# Nanobody design against a MarR family regulator

Target, a MarR family winged helix-turn-helix transcriptional regulator from Lactobacillaceae: MDEILLSLNDVSKKHQLRILHNTKANGLTIAEWNLLNQIINGNNTQDKISMQTGLDISTLSRQLKRLVEKSMIIKKAIGHDKRQLVYTATNKGQQSFENIELLNKDLDGKIFNQWSDEEKQVIQKLILRLNNSLSQI

Starting nanobody (VHH): EVQLVESGGGLVQPGGSLRLSCAASGYTISDYAVGWYRQAPGKGREFVAAINTGGSTKYADSVKGRFTISRDNSKNTVYLQMNSLRAEDTAVYYCAAPYPGRPGQLYWGQGTQVTVSS

Folding the sequences together gives this model.
Amino acid sequence: MDEILLSLNDVSKKHQLRILHNTKANGLTIAEWNLLNQIINGNNTQDKISMQTGLDISTLSRQLKRLVEKSMIIKKAIGHDKRQLVYTATNKGQQSFENIELLNKDLDGKIFNQWSDEEKQVIQKLILRLNNSLSQI
Amino acid sequence: EVQLVESGGGLVQPGGSLRLSCAASGYTISDYAVGWYRQAPGKGREFVAAINTGGSTKYADSVKGRFTISRDNSKNTVYLQMNSLRAEDTAVYYCAAPYPGRPGQLYWGQGTQVTVSS
């Protein structure tokens, strides 16, 4: 049993290193890429992002500031009194995100190149079952 | 020496169809994912469709059901079949793929113009 969980951890680490390479090549840390993903998908205020990610406001402010400094996002005052801040991806930010998505799609294809559709279905079912077992503890 | 060349763009009426091609040279396109992107005047480049080496596809919501990405390995070419075209589909269309020997970098074609107008 412990060997399955150790192997899962090792696979996850290897996969994360490949994703890190793709995000860094496009000007983002993984943390910044995750925030940009939130903003592109409509979670565009600090409160919404904090609820989705569990990040505290001070950590989130620093990471958003870095994304603004990299010209990946802009902030905009909205609302009746202009007291609400929303973040929007720039053309550069959107392009960086989409480049990373294509590179990660290429990575996925290479990982499973020697796999049949049946093998991919089986591992997906088993990983879902493992995830459900963890969630019920 | 690597080239991606888009072709098949043109002027078409709303509801019409076009087939775009992304032909590769100096590059074995079947070894990589390929994406189609578009850029309308005054807008940023946006995702349209992608296909990976295993044949897995992804589409933007705005084109789902109307556009089909496919690959012909014998011609070293990826296609975008565009049906039920709308004025909003007017853009320069680009293909992109990972650059061989430079992990994490993409190679882009020069683009082909698609204009949907009465």

The site is a helical surface of the target, running from Gln94 to Lys110 and taking in Ala25 and Asn26. The nanobody's CDR1 and CDR2 loops sit around target Lys105, Asp106 and Gly109, CDR3 covers target Leu102 and Leu103, and the framework meets target Glu98. Numbering is sequential along each chain and follows no antibody scheme.

All structures and binding outcomes here come from computation, not experiment. Each design is built on and compared with the current lead, initially the starting nanobody.

## CDR1, CDR2 and the middle of CDR3

Introducing A33V/S56N is predicted to lower binding sharply. In the starting nanobody, Ala33 rests against target Asp106 and hydrogen-bonds to it through its own backbone, while Ser56 hydrogen-bonds to target Lys105. The variant cannot be placed reliably on the target. Branched valine may crowd the close approach to Asp106, but this design cannot separate the two substitutions.

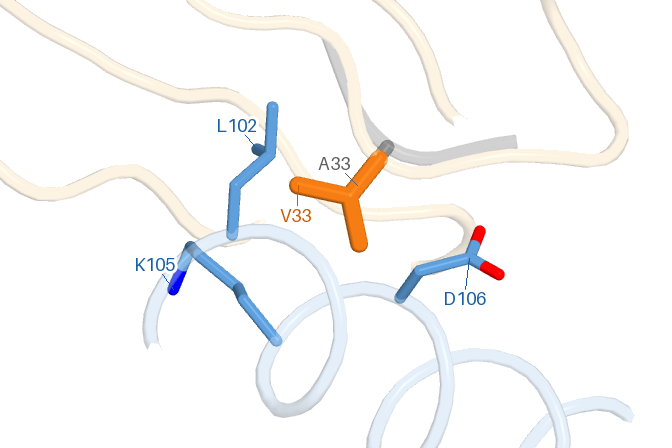
A33V overlaid on the earlier pose, with the old side chain in gray, the new one in orange and target Leu102, Lys105 and Asp106 in blue. Dashes in these pictures mark polar contacts in a single prediction; some don't hold up in repeat predictions, and the text doesn't count them.

Introduced into the current lead, G101D produces a gain in predicted binding. Neither glycine nor aspartate at this CDR3 position keeps a steady hold on the target, so direct contacts do not explain the gain. Aspartate may restrict a flexible loop or alter longer-range electrostatics. G101D is carried forward.

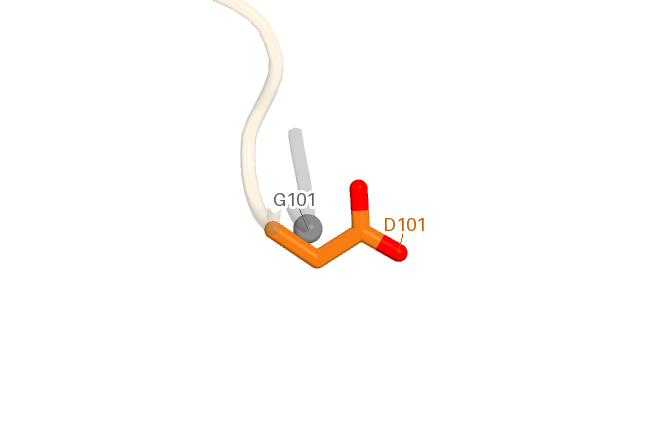
G101D, with no target residue near enough to draw.

Let's talk about N52Q. It badly hurts modelled binding. In the lead's CDR2, Asn52 lies against target Lys105 and Gly109 and hydrogen-bonds to the Lys105 backbone. Glutamine keeps the packing but drops that bond, and the bonds from binder Ser56 to target Lys105 and from the binder's Asp31 backbone to target Lys110 also go. One extra methylene may shift the whole fit, and added packing by binder Tyr37 and Pro103 does not compensate.

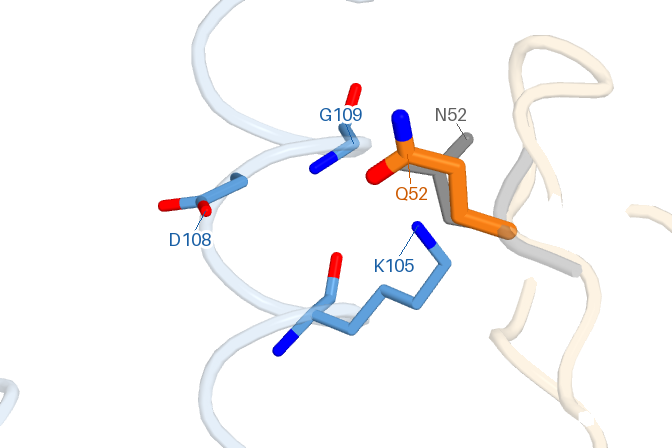
N52Q with target Lys105, Asp108 and Gly109.

Our model estimates that D31Y greatly diminishes binding. Asp31 in CDR1 bonds to target Lys110 through its backbone, and the tyrosine variant has no dependable bound arrangement. Tyrosine could in principle make the same bond, so the cause is unclear. Added bulk or the loss of negative charge near the lysine may be responsible.

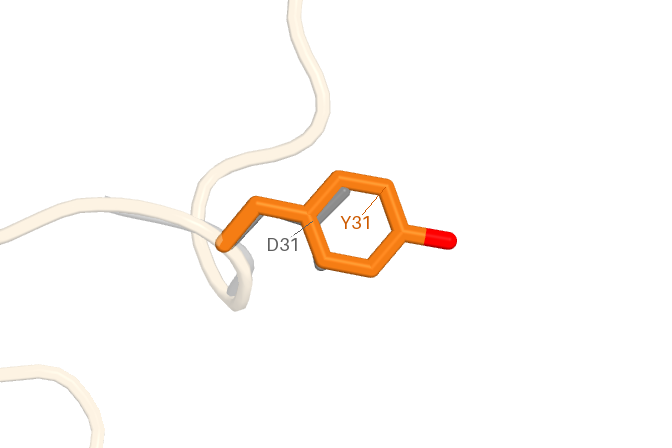
D31Y overlaid on the earlier pose, with no target residue close enough to show.

## Loop contacts with target Asn26, Leu103 and Gly109

Introduced into this binder, T53V/G104K is a major setback for predicted binding. In the lead, Thr53 of CDR2 hydrogen-bonds to the backbone of target Gly109, and the backbone of Gly104 in CDR3 bonds to target Asn26. The variant's placement is uncertain. Valine removes threonine's hydroxyl, while lysine adds a long, charged side chain where there was none, and either could be at fault.

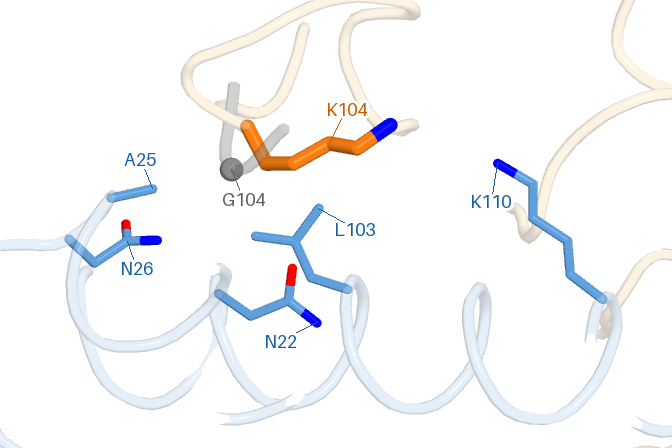
G104K with target Asn22, Ala25, Asn26, Leu103 and Lys110.

Introducing P98I/G104K is expected to weaken binding severely. Pro98 in CDR3 nestles against target Leu103 and Asp106. Isoleucine is also nonpolar but lacks the ring that constrains the backbone, and lysine again replaces the glycine facing target Asn26. No convincing complex emerges. Its recurrence makes G104K a suspect, although neither pair isolates it.

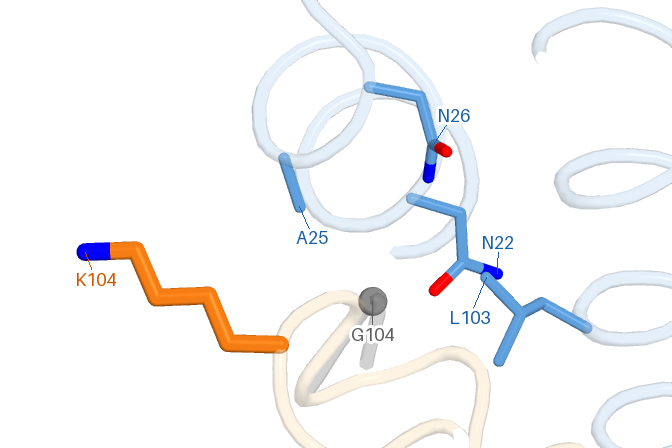
G104K overlaid on the earlier pose, beside target Asn22, Ala25, Asn26 and Leu103.

Made in the current lead, P100A produces essentially no net change in computed binding. Neither proline nor alanine at this CDR3 position makes lasting contact with the target, and the loop appears to manage without the ring here. The lead keeps Pro100.

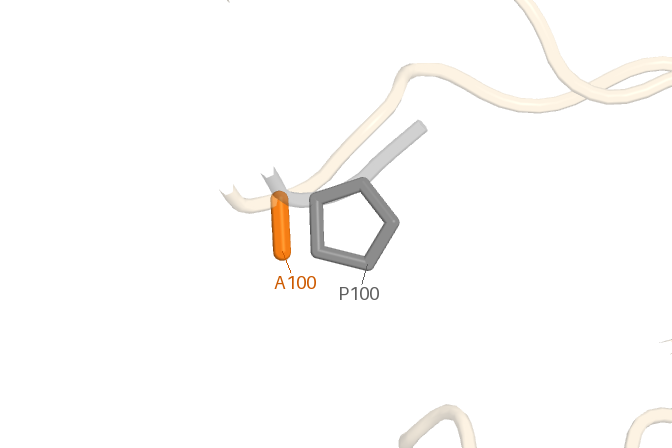
P100A, with no target residue within drawing range.

## Loop contacts around target Lys105 and Lys110

Consider T57D. It leaves predicted binding about the same. Thr57 in CDR2 only grazes target Lys105, and so does aspartate. An acid near a lysine might suggest a salt bridge, but none appears, probably because the charged groups are poorly placed to meet. The substitution is not kept.

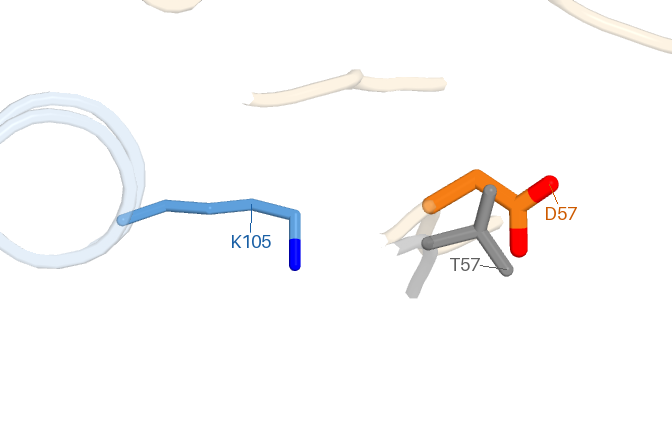
T57D beside target Lys105.

Our model estimates that D31N/G104I strongly reduces binding. Both binder positions supply backbone hydrogen bonds in the lead, Asp31 to target Lys110 and Gly104 to target Asn26, and the variant finds no trustworthy position. Asparagine removes a charge while keeping a similar shape, and isoleucine adds branching close to the backbone. Their separate effects are unknown.

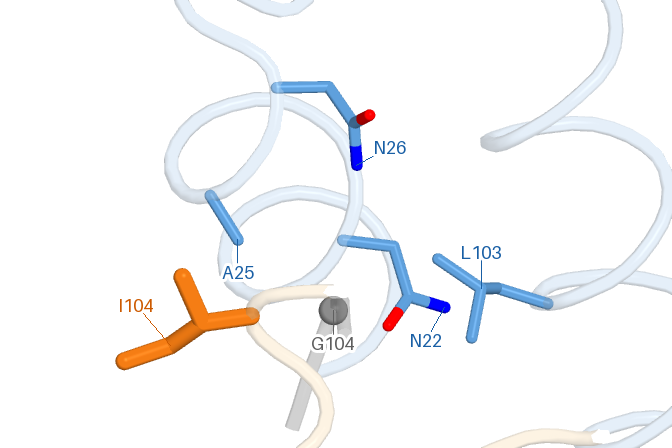
G104I overlaid on the earlier pose, with target Asn22, Ala25, Asn26 and Leu103.

In this binder, D31V/N52Y is a large setback for modelled binding. Valine replaces the acid near target Lys110, and tyrosine puts a broad ring where Asn52 fits against target Lys105 and Gly109. The complex is too uncertain to read new contacts from. Both binder positions have already responded poorly to single substitutions, so both may contribute.

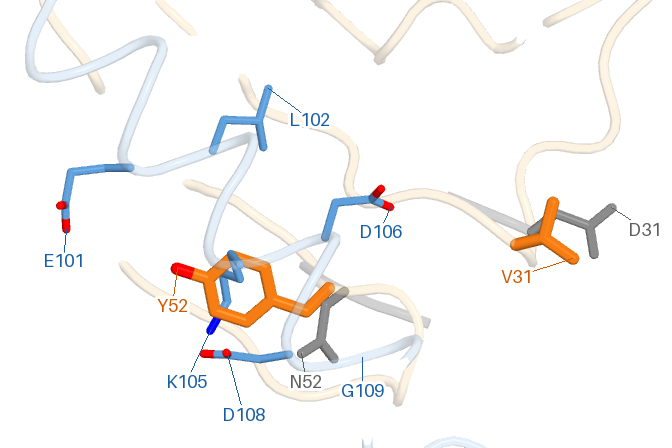
D31V/N52Y overlaid on the earlier pose, with target Glu101, Leu102, Lys105, Asp106, Asp108 and Gly109.

## CDR3 between target Leu103 and Ala25

Introducing P98T is predicted to lower binding steeply. Threonine keeps proline's contacts with target Leu103 and Asp106, reaches Leu102 as well, and adds a hydrogen bond to Asp106. Elsewhere, binder Asp31 loses its backbone bond to target Lys110. Proline's rigidity may help set the overall fit, which would matter more than the extra local contacts.

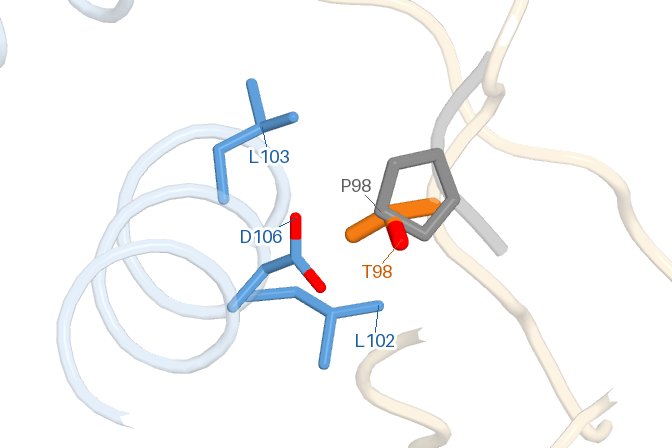
P98T with target Leu102, Leu103 and Asp106.

Introduced into the current lead, G104E produces a loss in predicted binding. The backbone hydrogen bond from binder Gly104 to target Asn26 gives way to packing against target Ala25. This design isolates position 104 and suggests that glycine's small size or backbone freedom permits the bond. That reading also fits the paired designs carrying lysine or isoleucine here.

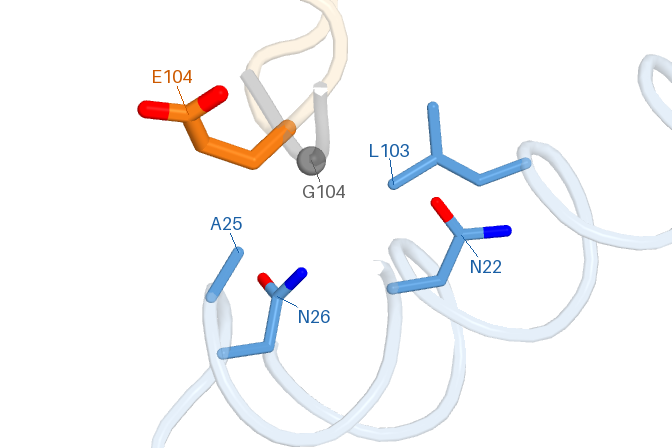
G104E with target Asn22, Ala25, Asn26 and Leu103.

Let's turn to P103L. It makes little difference to computed binding. Pro103 in the lead just brushes target Ala25, whereas leucine leans on target His21. This part of CDR3 seems to have room for a larger nonpolar side chain without profiting from it, and the lead retains proline.

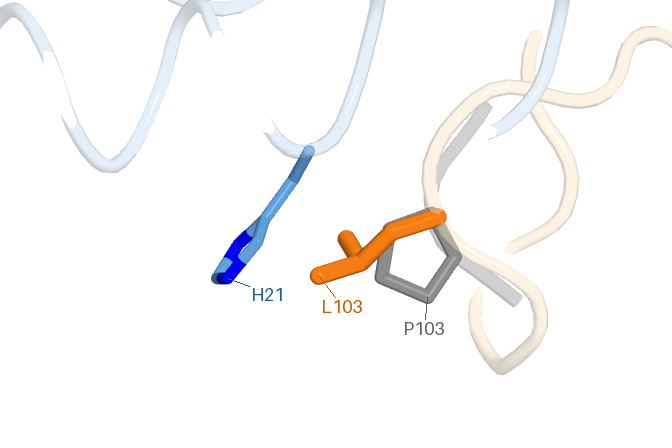
P103L beside target His21.

Our model estimates that Q105Y diminishes binding. Binder Gln105 has only a glancing contact with target Leu103, while tyrosine settles against target Ala25. The contacts alone do not explain the loss, though the ring might disturb the loop between binder Gly104 and Leu106.

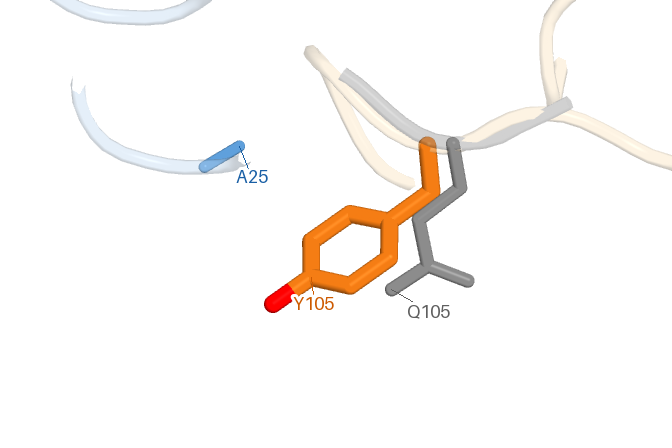
Q105Y beside target Ala25.

## The loops around target Lys105 and Asp106

Introduced into this binder, A33K is a severe setback for predicted binding. Ala33 sits directly against target Asp106, and although lysine offers an opposite charge, the variant cannot be positioned with confidence. A shortage of space would account for both this result and the earlier design containing A33V.

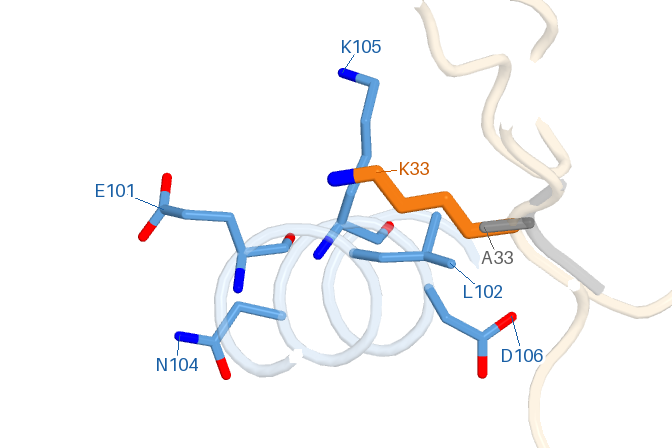
A33K overlaid on the earlier pose, with target Glu101, Leu102, Asn104, Lys105 and Asp106.

Introducing S56N/Y99D is predicted to raise binding. Asn56 preserves serine's hydrogen bond to target Lys105, and position 99 in CDR3 has no persistent target contact as either tyrosine or aspartate. Binder Tyr37 trades its bond to the backbone of target Glu98 for packing against that residue. Binder Phe47 and Tyr32 lose their packing against target Glu98 and Lys110, respectively.

These shifts offer no clear explanation, and neither substitution can take sole credit. The result does point to A33V as the likelier problem in A33V/S56N. Both S56N and Y99D are carried forward.

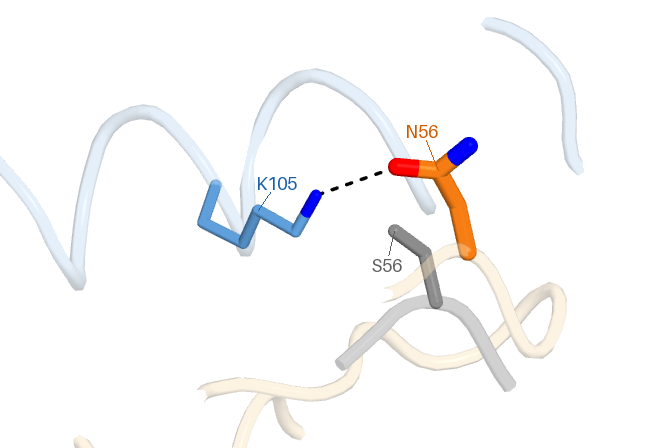
S56N beside target Lys105.

## The whole interface

The best design overall is S56N/Y99D/G101D: EVQLVESGGGLVQPGGSLRLSCAASGYTISDYAVGWYRQAPGKGREFVAAINTGGNTKYADSVKGRFTISRDNSKNTVYLQMNSLRAEDTAVYYCAAPDPDRPGQLYWGQGTQVTVSS

Its predicted binding is far better than that of the starting nanobody, and its interface is modelled with moderate confidence.

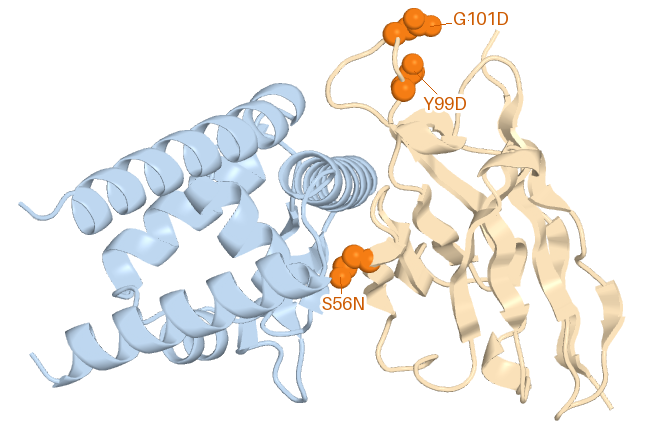
The final complex, with the target in pale blue, the binder in pale orange and the side chains that differ from the start as orange spheres.

## What this target wants from a binder

The predictions favor small residues where the binder's backbone meets the target: Ala33 at target Asp106 and Gly104 at target Asn26. They also favor keeping binder Asp31, whose backbone bonds to target Lys110. In CDR2, compact side chains suit target Lys105, with Ala50 and Asn52 packing against it and Asn56 supplying a hydrogen bond.

Nonpolar Pro98 and Leu106 of the binder cover the patch around target Leu102 and Leu103, and basic Arg45 and Lys58 form salt bridges with target Glu98 and Glu101, respectively. The roles of binder Arg45, Ala50, Lys58 and Leu106 rest on modelled contacts alone, since no design varies them.

Both predicted gains include an aspartate at a CDR3 position without steady target contact, 99 or 101, although only G101D is tested alone. Negative charge is no general remedy, as T57D and G104E show. The predictions argue against enlarging binder positions 33, 52 and 104, replacing Asp31 or Pro98, or putting tyrosine at 105. They favor preserving the close fit and its backbone hydrogen bonds over adding side-chain contacts.